Side-chain replacements in a minibinder for a Roadblock/LAMTOR2 domain protein

The target is a Roadblock/LAMTOR2 domain-containing protein from Gammaproteobacteria.

Target sequence: MLQQRSAPDSLIHTAQQQIKEILTNVSGVEYVMICSSDGFELTSAYKKNVTNTGKLAAVSSSILAMVQAFLSEINLHGCQSITLEAENGKAFLSAVPNKNYPMLIVALTSQEVLLGQLLFSLKRCSGNIVQADAHYTS

Starting binder sequence: SPSITLNRAGFIALHKVVKPIIIDRLREELADVAPPGEQRRIEREVREALDEKNEEILEFFDEQLFKN

All structures here are computed models, and the binding outcomes drawn from them are predictions, not measurements.

Trial 1 takes the starting binder as the template, meaning the best design so far, and puts tyrosine in place of Leu6 and valine in place of Phe61. Leu6, on the binder's strand, forms backbone hydrogen bonds with target Thr83 and Glu85. Both it and Phe61, on the second helix, rest against target Leu84. Computed binding goes down. The variant has no reliable modeled position, so the loss cannot be traced to either replacement.

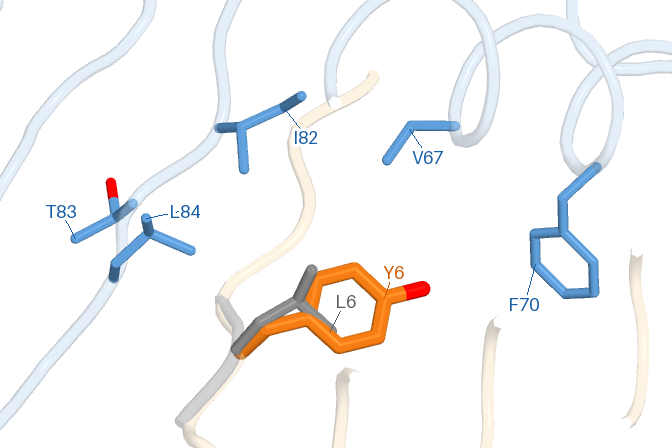
Tyrosine (orange) in place of binder Leu6 (gray), with target residues including Val67, Phe70 and Leu84 in blue. Dashes in these pictures mark polar contacts in a single prediction; only those that persist from model to model count as bonds in the text.

Trial 2 has valine in place of Ser1, which has no lasting target contact, and phenylalanine in place of Ile57, which lies on the second helix against target Val59 and Ile63. The calculation disfavors the pair. How the variant docks is uncertain. A ring may be too bulky against that target helix, though the valine could also be responsible.

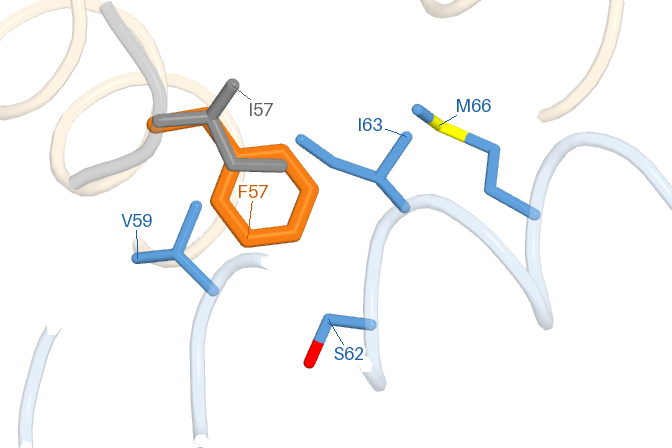
Phenylalanine in place of binder Ile57, beside target Val59, Ser62, Ile63 and Met66.

Trial 3 alters the strand, with histidine in place of Ile4 and tyrosine in place of Thr5. Ile4 touches target Val67 and Ile82 and pairs its backbone with Ser81 and Thr83, while Thr5 meets target Thr83 and Glu85. The variant is predicted to bind worse. No dependable contacts emerge, but polar histidine plausibly suits that hydrophobic patch less well than isoleucine.

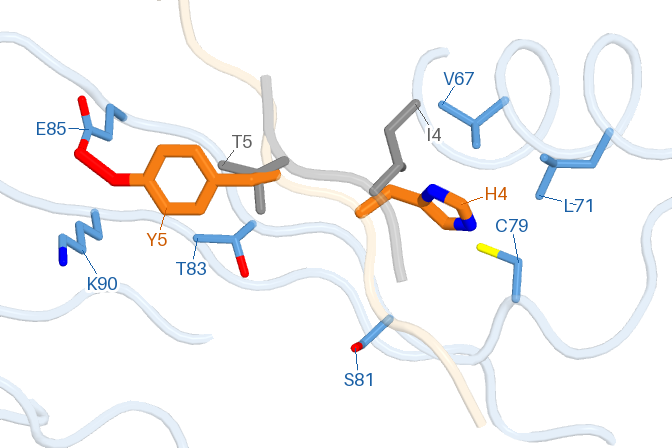
Histidine and tyrosine in place of binder Ile4 and Thr5, near target Val67, Leu71, Thr83 and Glu85.

Trial 4 tests asparagine in place of Leu6, the strand residue lying on target Leu84. This is expected to hurt a great deal. The model cannot place the variant with confidence. Asparagine keeps the backbone groups needed for strand pairing, so the likely cause is its side chain, which is polar and less inclined to form a strand.

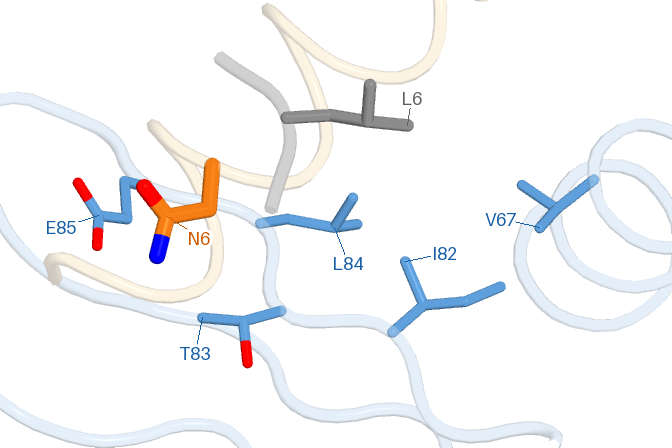
Asparagine in place of binder Leu6, overlaid on the template's pose near target Val67, Ile82 and Leu84.

Trial 5 combines serine in place of Leu6 with glutamine in place of Arg8, a first-helix residue that only grazes target Glu85. Computed binding falls, and the docking is again unresolved. Tyrosine, asparagine and serine at position 6 all appear in disfavored variants, which suggests a preference for an aliphatic side chain beside target Leu84, although only asparagine is tested alone.

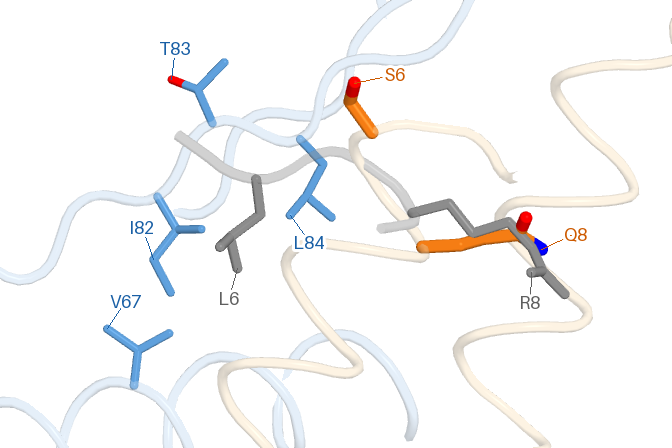
Serine and glutamine in place of binder Leu6 and Arg8, overlaid on the template's pose near target Val67, Ile82, Thr83 and Leu84.

Trial 6 puts tryptophan in place of Gln64, which sits late in the second helix and brushes target Val50, Thr51 and Asn88. Predicted binding is about the same, and the template stays. The ring does settle against Val50 and Thr51, but covering this target loop apparently brings no net benefit.

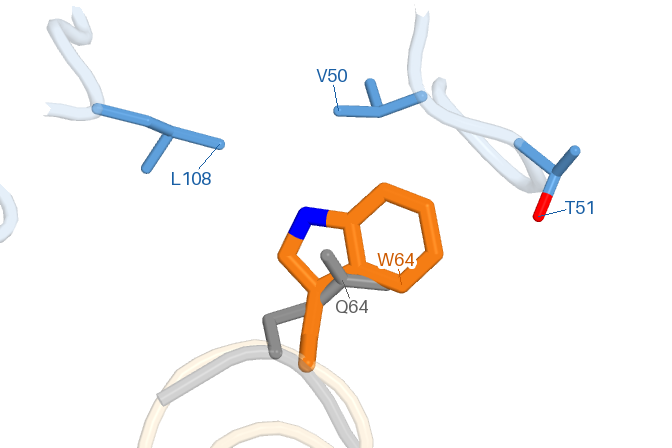
Tryptophan in place of binder Gln64, with target Val50, Thr51 and Leu108.

Trial 7 uses isoleucine in place of Val18, a first-helix residue touching target Met66 and Phe70. The calculation is essentially indifferent, so valine remains. Isoleucine keeps Phe70 and trades Met66 for Ala69, while binder Phe66 picks up target Asn88. One hydrophobic contact seems to stand in for another.

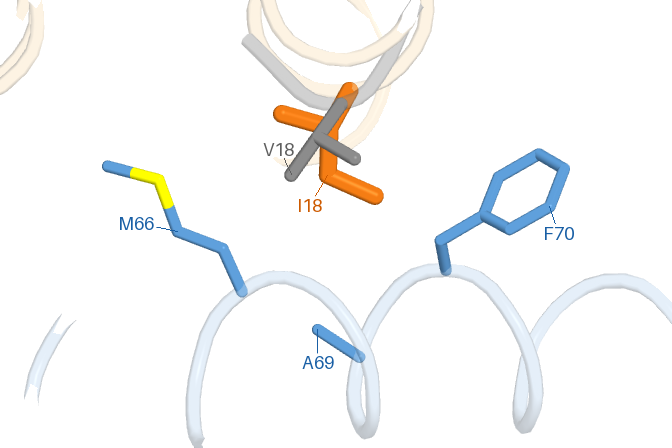
Isoleucine in place of binder Val18, with target Met66, Ala69 and Phe70.

Trial 8 changes the end of the second helix, with methionine in place of Leu65 and serine in place of Phe66. The old residues contact target Ala91 and Ala86, respectively. Together the replacements are expected to hurt. No trustworthy arrangement results, so poorer hydrophobic cover of these target strands is only a possible explanation.

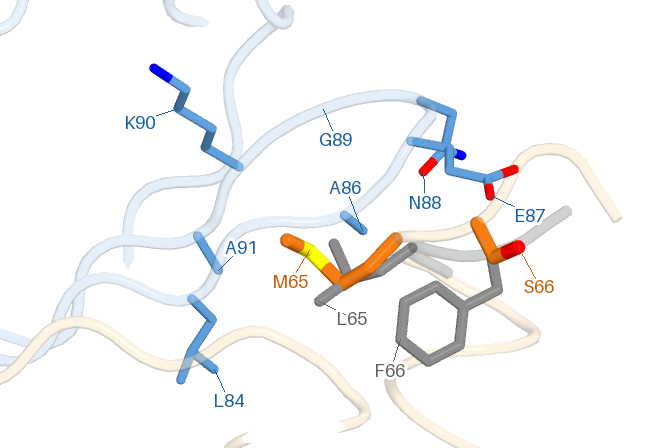
Methionine and serine in place of binder Leu65 and Phe66, near target Ala86, Asn88 and Ala91.

Trial 9 has phenylalanine in place of Lys53, which reaches from the second helix to target Ser62. This variant is predicted to bind worse. Its placement is uncertain, but a broad, rigid ring may fit poorly where a flexible chain lay.

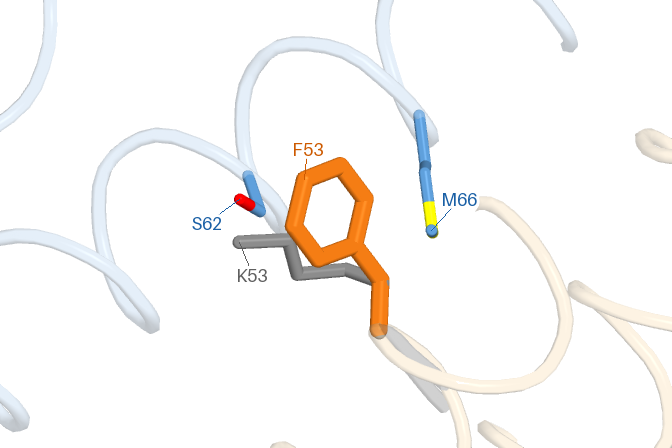
Phenylalanine in place of binder Lys53, beside target Ser62 and Met66.

Trial 10 puts valine in place of Pro2, which starts the strand against target Cys79, and methionine in place of Asn7, a loop residue in light contact with target Glu85. Computed binding drops sharply. There are no reliable contacts to explain the drop or to show which replacement causes it.

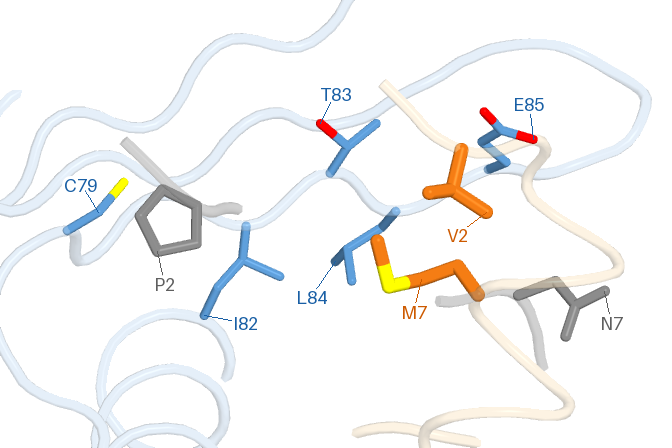
Valine and methionine in place of binder Pro2 and Asn7, overlaid on the template's pose near target Cys79 and Glu85.

Trial 11 introduces glutamate in place of Ser3, on the strand next to target Ser81, and lysine in place of Leu65, next to target Ala91. The pair is disfavored by the calculation and yields no convincing complex. A charge at position 65 may be costly among nonpolar neighbors, but the glutamate's share is unknown.

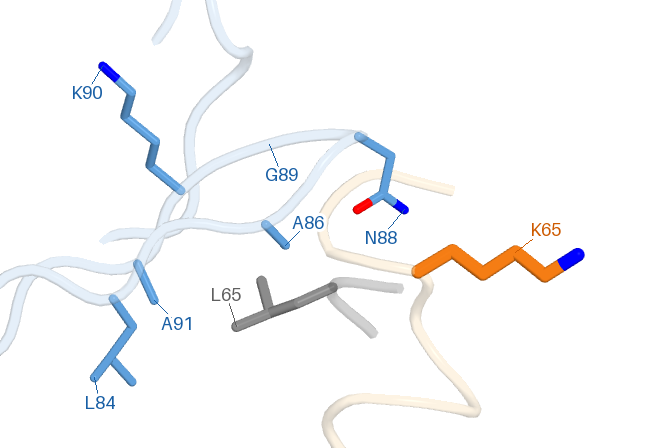
Lysine in place of binder Leu65, overlaid on the template's pose near target Leu84, Ala86 and Ala91.

Trial 12 tests arginine in place of Asp24, a first-helix residue with no persistent target contact. Computed binding goes up, and this variant becomes the template. Arg24 forms a salt bridge with target Glu73, so the gain probably comes from exchanging a like charge for an opposite one with enough reach. Farther away, binder Leu65 gains contact with target Leu108 and a backbone hydrogen bond to Thr51, and binder Phe66 shifts from target Ala86 to Glu30.

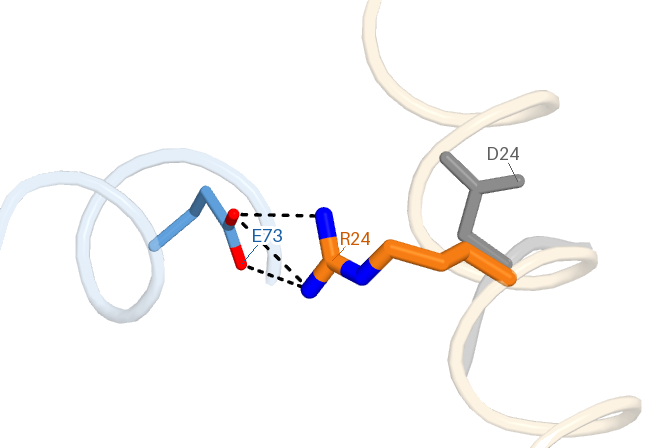
Arginine in place of binder Asp24, with target Glu73.

Trial 13 puts leucine in place of Phe11, which leans from the first helix onto target Met66. The calculation favors it, and it joins Arg24 in the template. Leu11 contacts target Ile63 and Leu84 instead, and binder Phe61 now reaches target Leu56, Val59 and Ile63. The smaller side chain may let the hydrophobic surfaces nest more closely. That appears to outweigh several losses, including a salt bridge from binder Glu63 to target Lys55 and the recent hydrogen bond to Thr51.

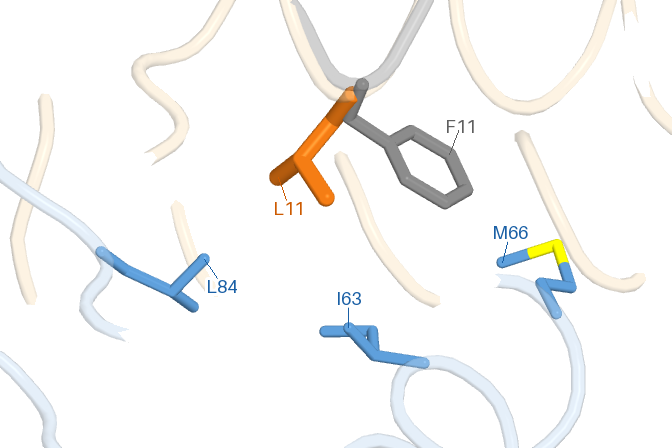
Leucine in place of binder Phe11, with target Ile63, Met66 and Leu84.

Trial 14 has leucine in place of Arg25, a first-helix residue that forms a salt bridge with target Glu73 and a hydrogen bond to the backbone of Ala69. The replacement is expected to hurt. Leucine can supply neither interaction and finds no stable target contact of its own, which suggests that Arg24 does not make its neighbor redundant.

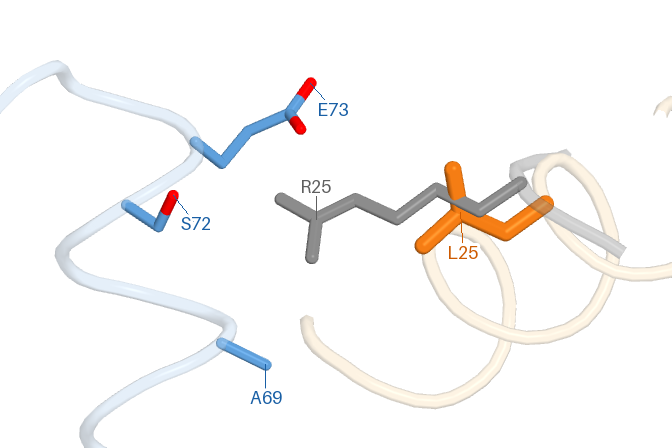
Leucine in place of binder Arg25, with target Ala69, Ser72 and Glu73.

Trial 15 pairs leucine in place of Val18, which touches target Met66 and Phe70, with methionine in place of Phe60, which covers target Lys55, Leu56 and Val59 from the second helix. Computed binding goes down. Both new residues keep those partners, and Leu18 adds target Ala69, while binder Arg25 loses its hydrogen bond to that alanine. Leucine may be crowding the arginine, but the contacts give no clear verdict.

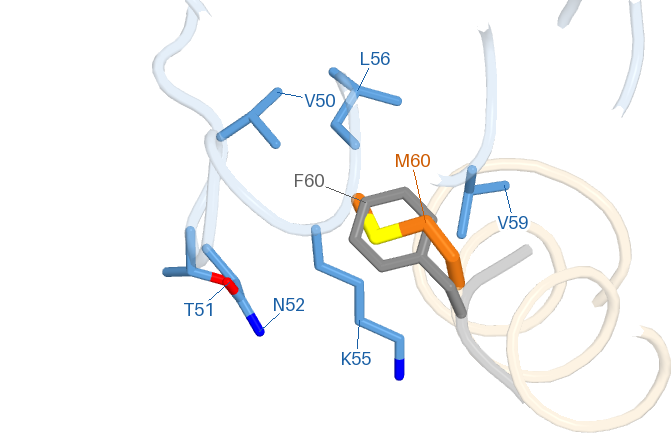
Methionine in place of binder Phe60, near target Lys55, Leu56 and Val59.

Trial 16 puts leucine in place of Pro2 and glycine in place of Phe66. In this template, Pro2 touches target Gly78 and pairs its backbone with Gln80, and Phe66 rests on target Ala86. The variant is predicted to bind better, so both replacements carry forward. Leu2 reaches target Leu71 and Cys79 and adds a backbone hydrogen bond with Ser81. Gly66 makes only glancing contact, but binder Phe61 takes up Ala86, and binder Leu65 gains target Leu84 and a backbone bond with Asn88. Either a better anchored strand or a better seated helix end could account for the gain.

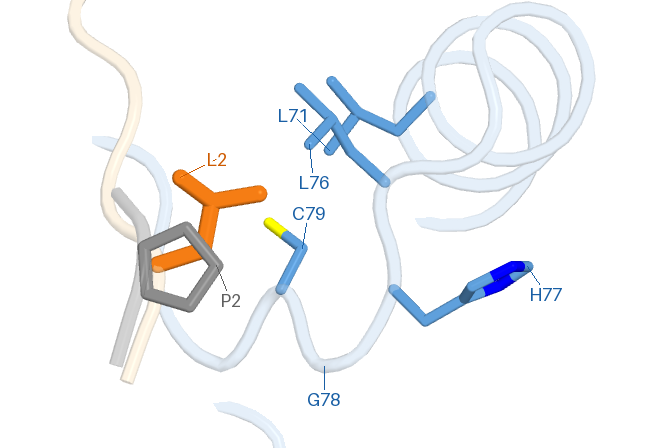
Leucine in place of binder Pro2, near target Leu71, Gly78 and Cys79.

Trial 17 combines alanine in place of Ile21, on the first helix against target Glu73, with phenylalanine in place of Ile57, against target Val59 and Ile63. The calculation strongly disfavors it. Ala21 still touches Glu73, while Phe57 leaves Val59 and lies across target Ser62, Ile63 and Met66. Among other shifts, binder Leu11 loses Ile63. The ring may disturb the neighboring packing, consistent with trial 2, though neither trial isolates it.

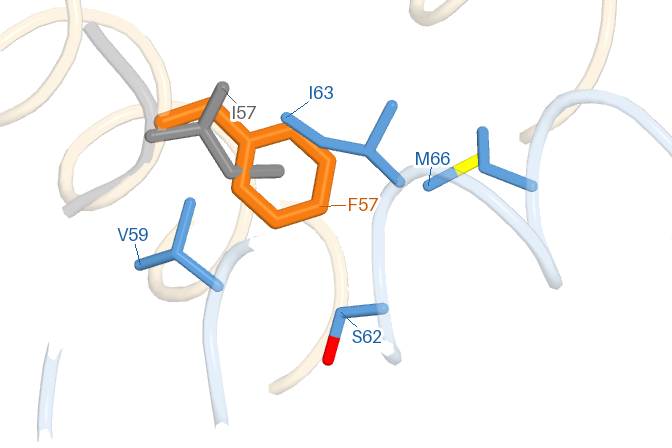
Phenylalanine in place of binder Ile57, with target Val59, Ser62, Ile63 and Met66.

Trial 18 uses alanine in place of Lys67, a tail residue that skims target Glu87 and Asn88. Computed binding holds roughly level, and the template keeps lysine. Alanine sits against Glu87, and the lysine's charge seems to contribute little here.

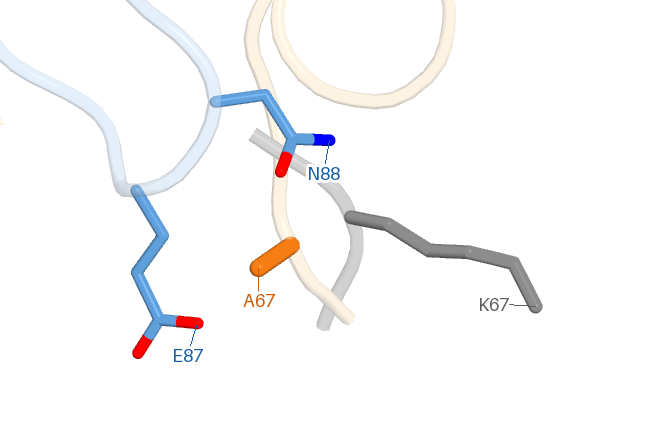
Alanine in place of binder Lys67, with target Glu87 and Asn88.

Trial 19 puts leucine in place of Lys53, beside target Ser62, and valine in place of Phe60, which now contacts target Leu56 and Val59. The pair is expected to help and enters the template. Leu53 stays on Ser62, and Val60 touches target Lys55, Leu56 and Val59. Binder Phe61 gains target Leu84, binder Gln64 hydrogen-bonds to the backbone of target Thr51, and binder Ser3 regains target Ser81 as Leu2 loses its bond there. Compact aliphatic residues may seat this helix better, which would fit the disfavored variants carrying Phe53 or Met60, but the credit cannot be divided.

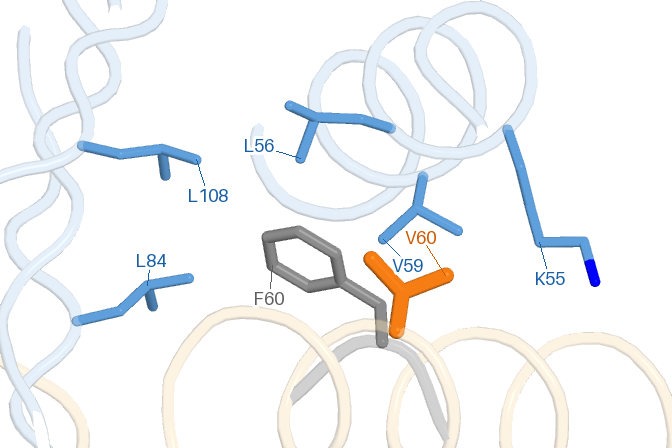
Valine in place of binder Phe60, near target Lys55, Leu56 and Val59.

The best design overall is the trial 19 variant, which is predicted to bind far better than the start. It carries the new residues Leu2, Leu11, Arg24, Leu53, Val60 and Gly66.

Final binder sequence: SLSITLNRAGLIALHKVVKPIIIRRLREELADVAPPGEQRRIEREVREALDELNEEILEVFDEQLGKN

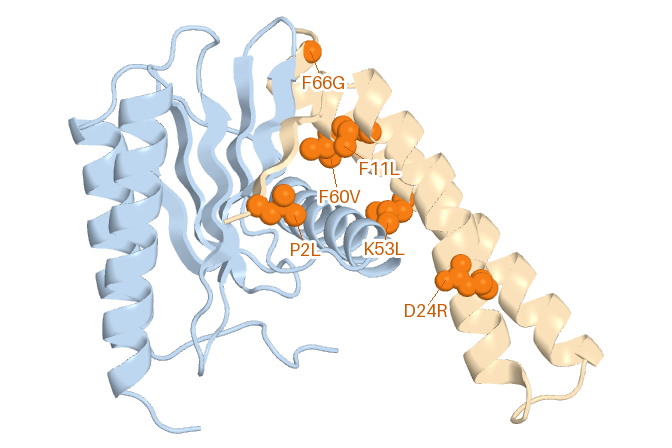
The whole final complex, with the target in pale blue, the binder in pale orange and side chains that differ from the start as orange spheres.

The predictions favor a binder whose strand pairs with the target backbone from Gln80 to Glu85 and presents aliphatic side chains at positions 2, 4 and 6 toward target Val67, Leu71, Cys79 and Leu84. On the binder's first helix, they favor leucine over phenylalanine at 11 and arginines at both 24 and 25 for target Glu73, each supported by a single replacement. Between these, binder Leu14, Val17, Val18 and Ile21 cover the hydrophobic surface around target Met66 and Phe70.

On the second helix, the favored design sets aliphatic residues at 53, 57 and 60 along the target helix from Lys55 to Ile63, with binder Glu56 balancing Lys55. Binder Phe61 and Leu65 cover target Leu84, Ala86 and Ala91. These preferences rest mostly on paired replacements and are less certain. The calculations argue against a polar residue at binder position 6, phenylalanine at 53 and the loss of Arg25, and more tentatively against phenylalanine at 57 or a charge at 65. Extra contact at the rim, through position 64 or 67, makes little predicted difference.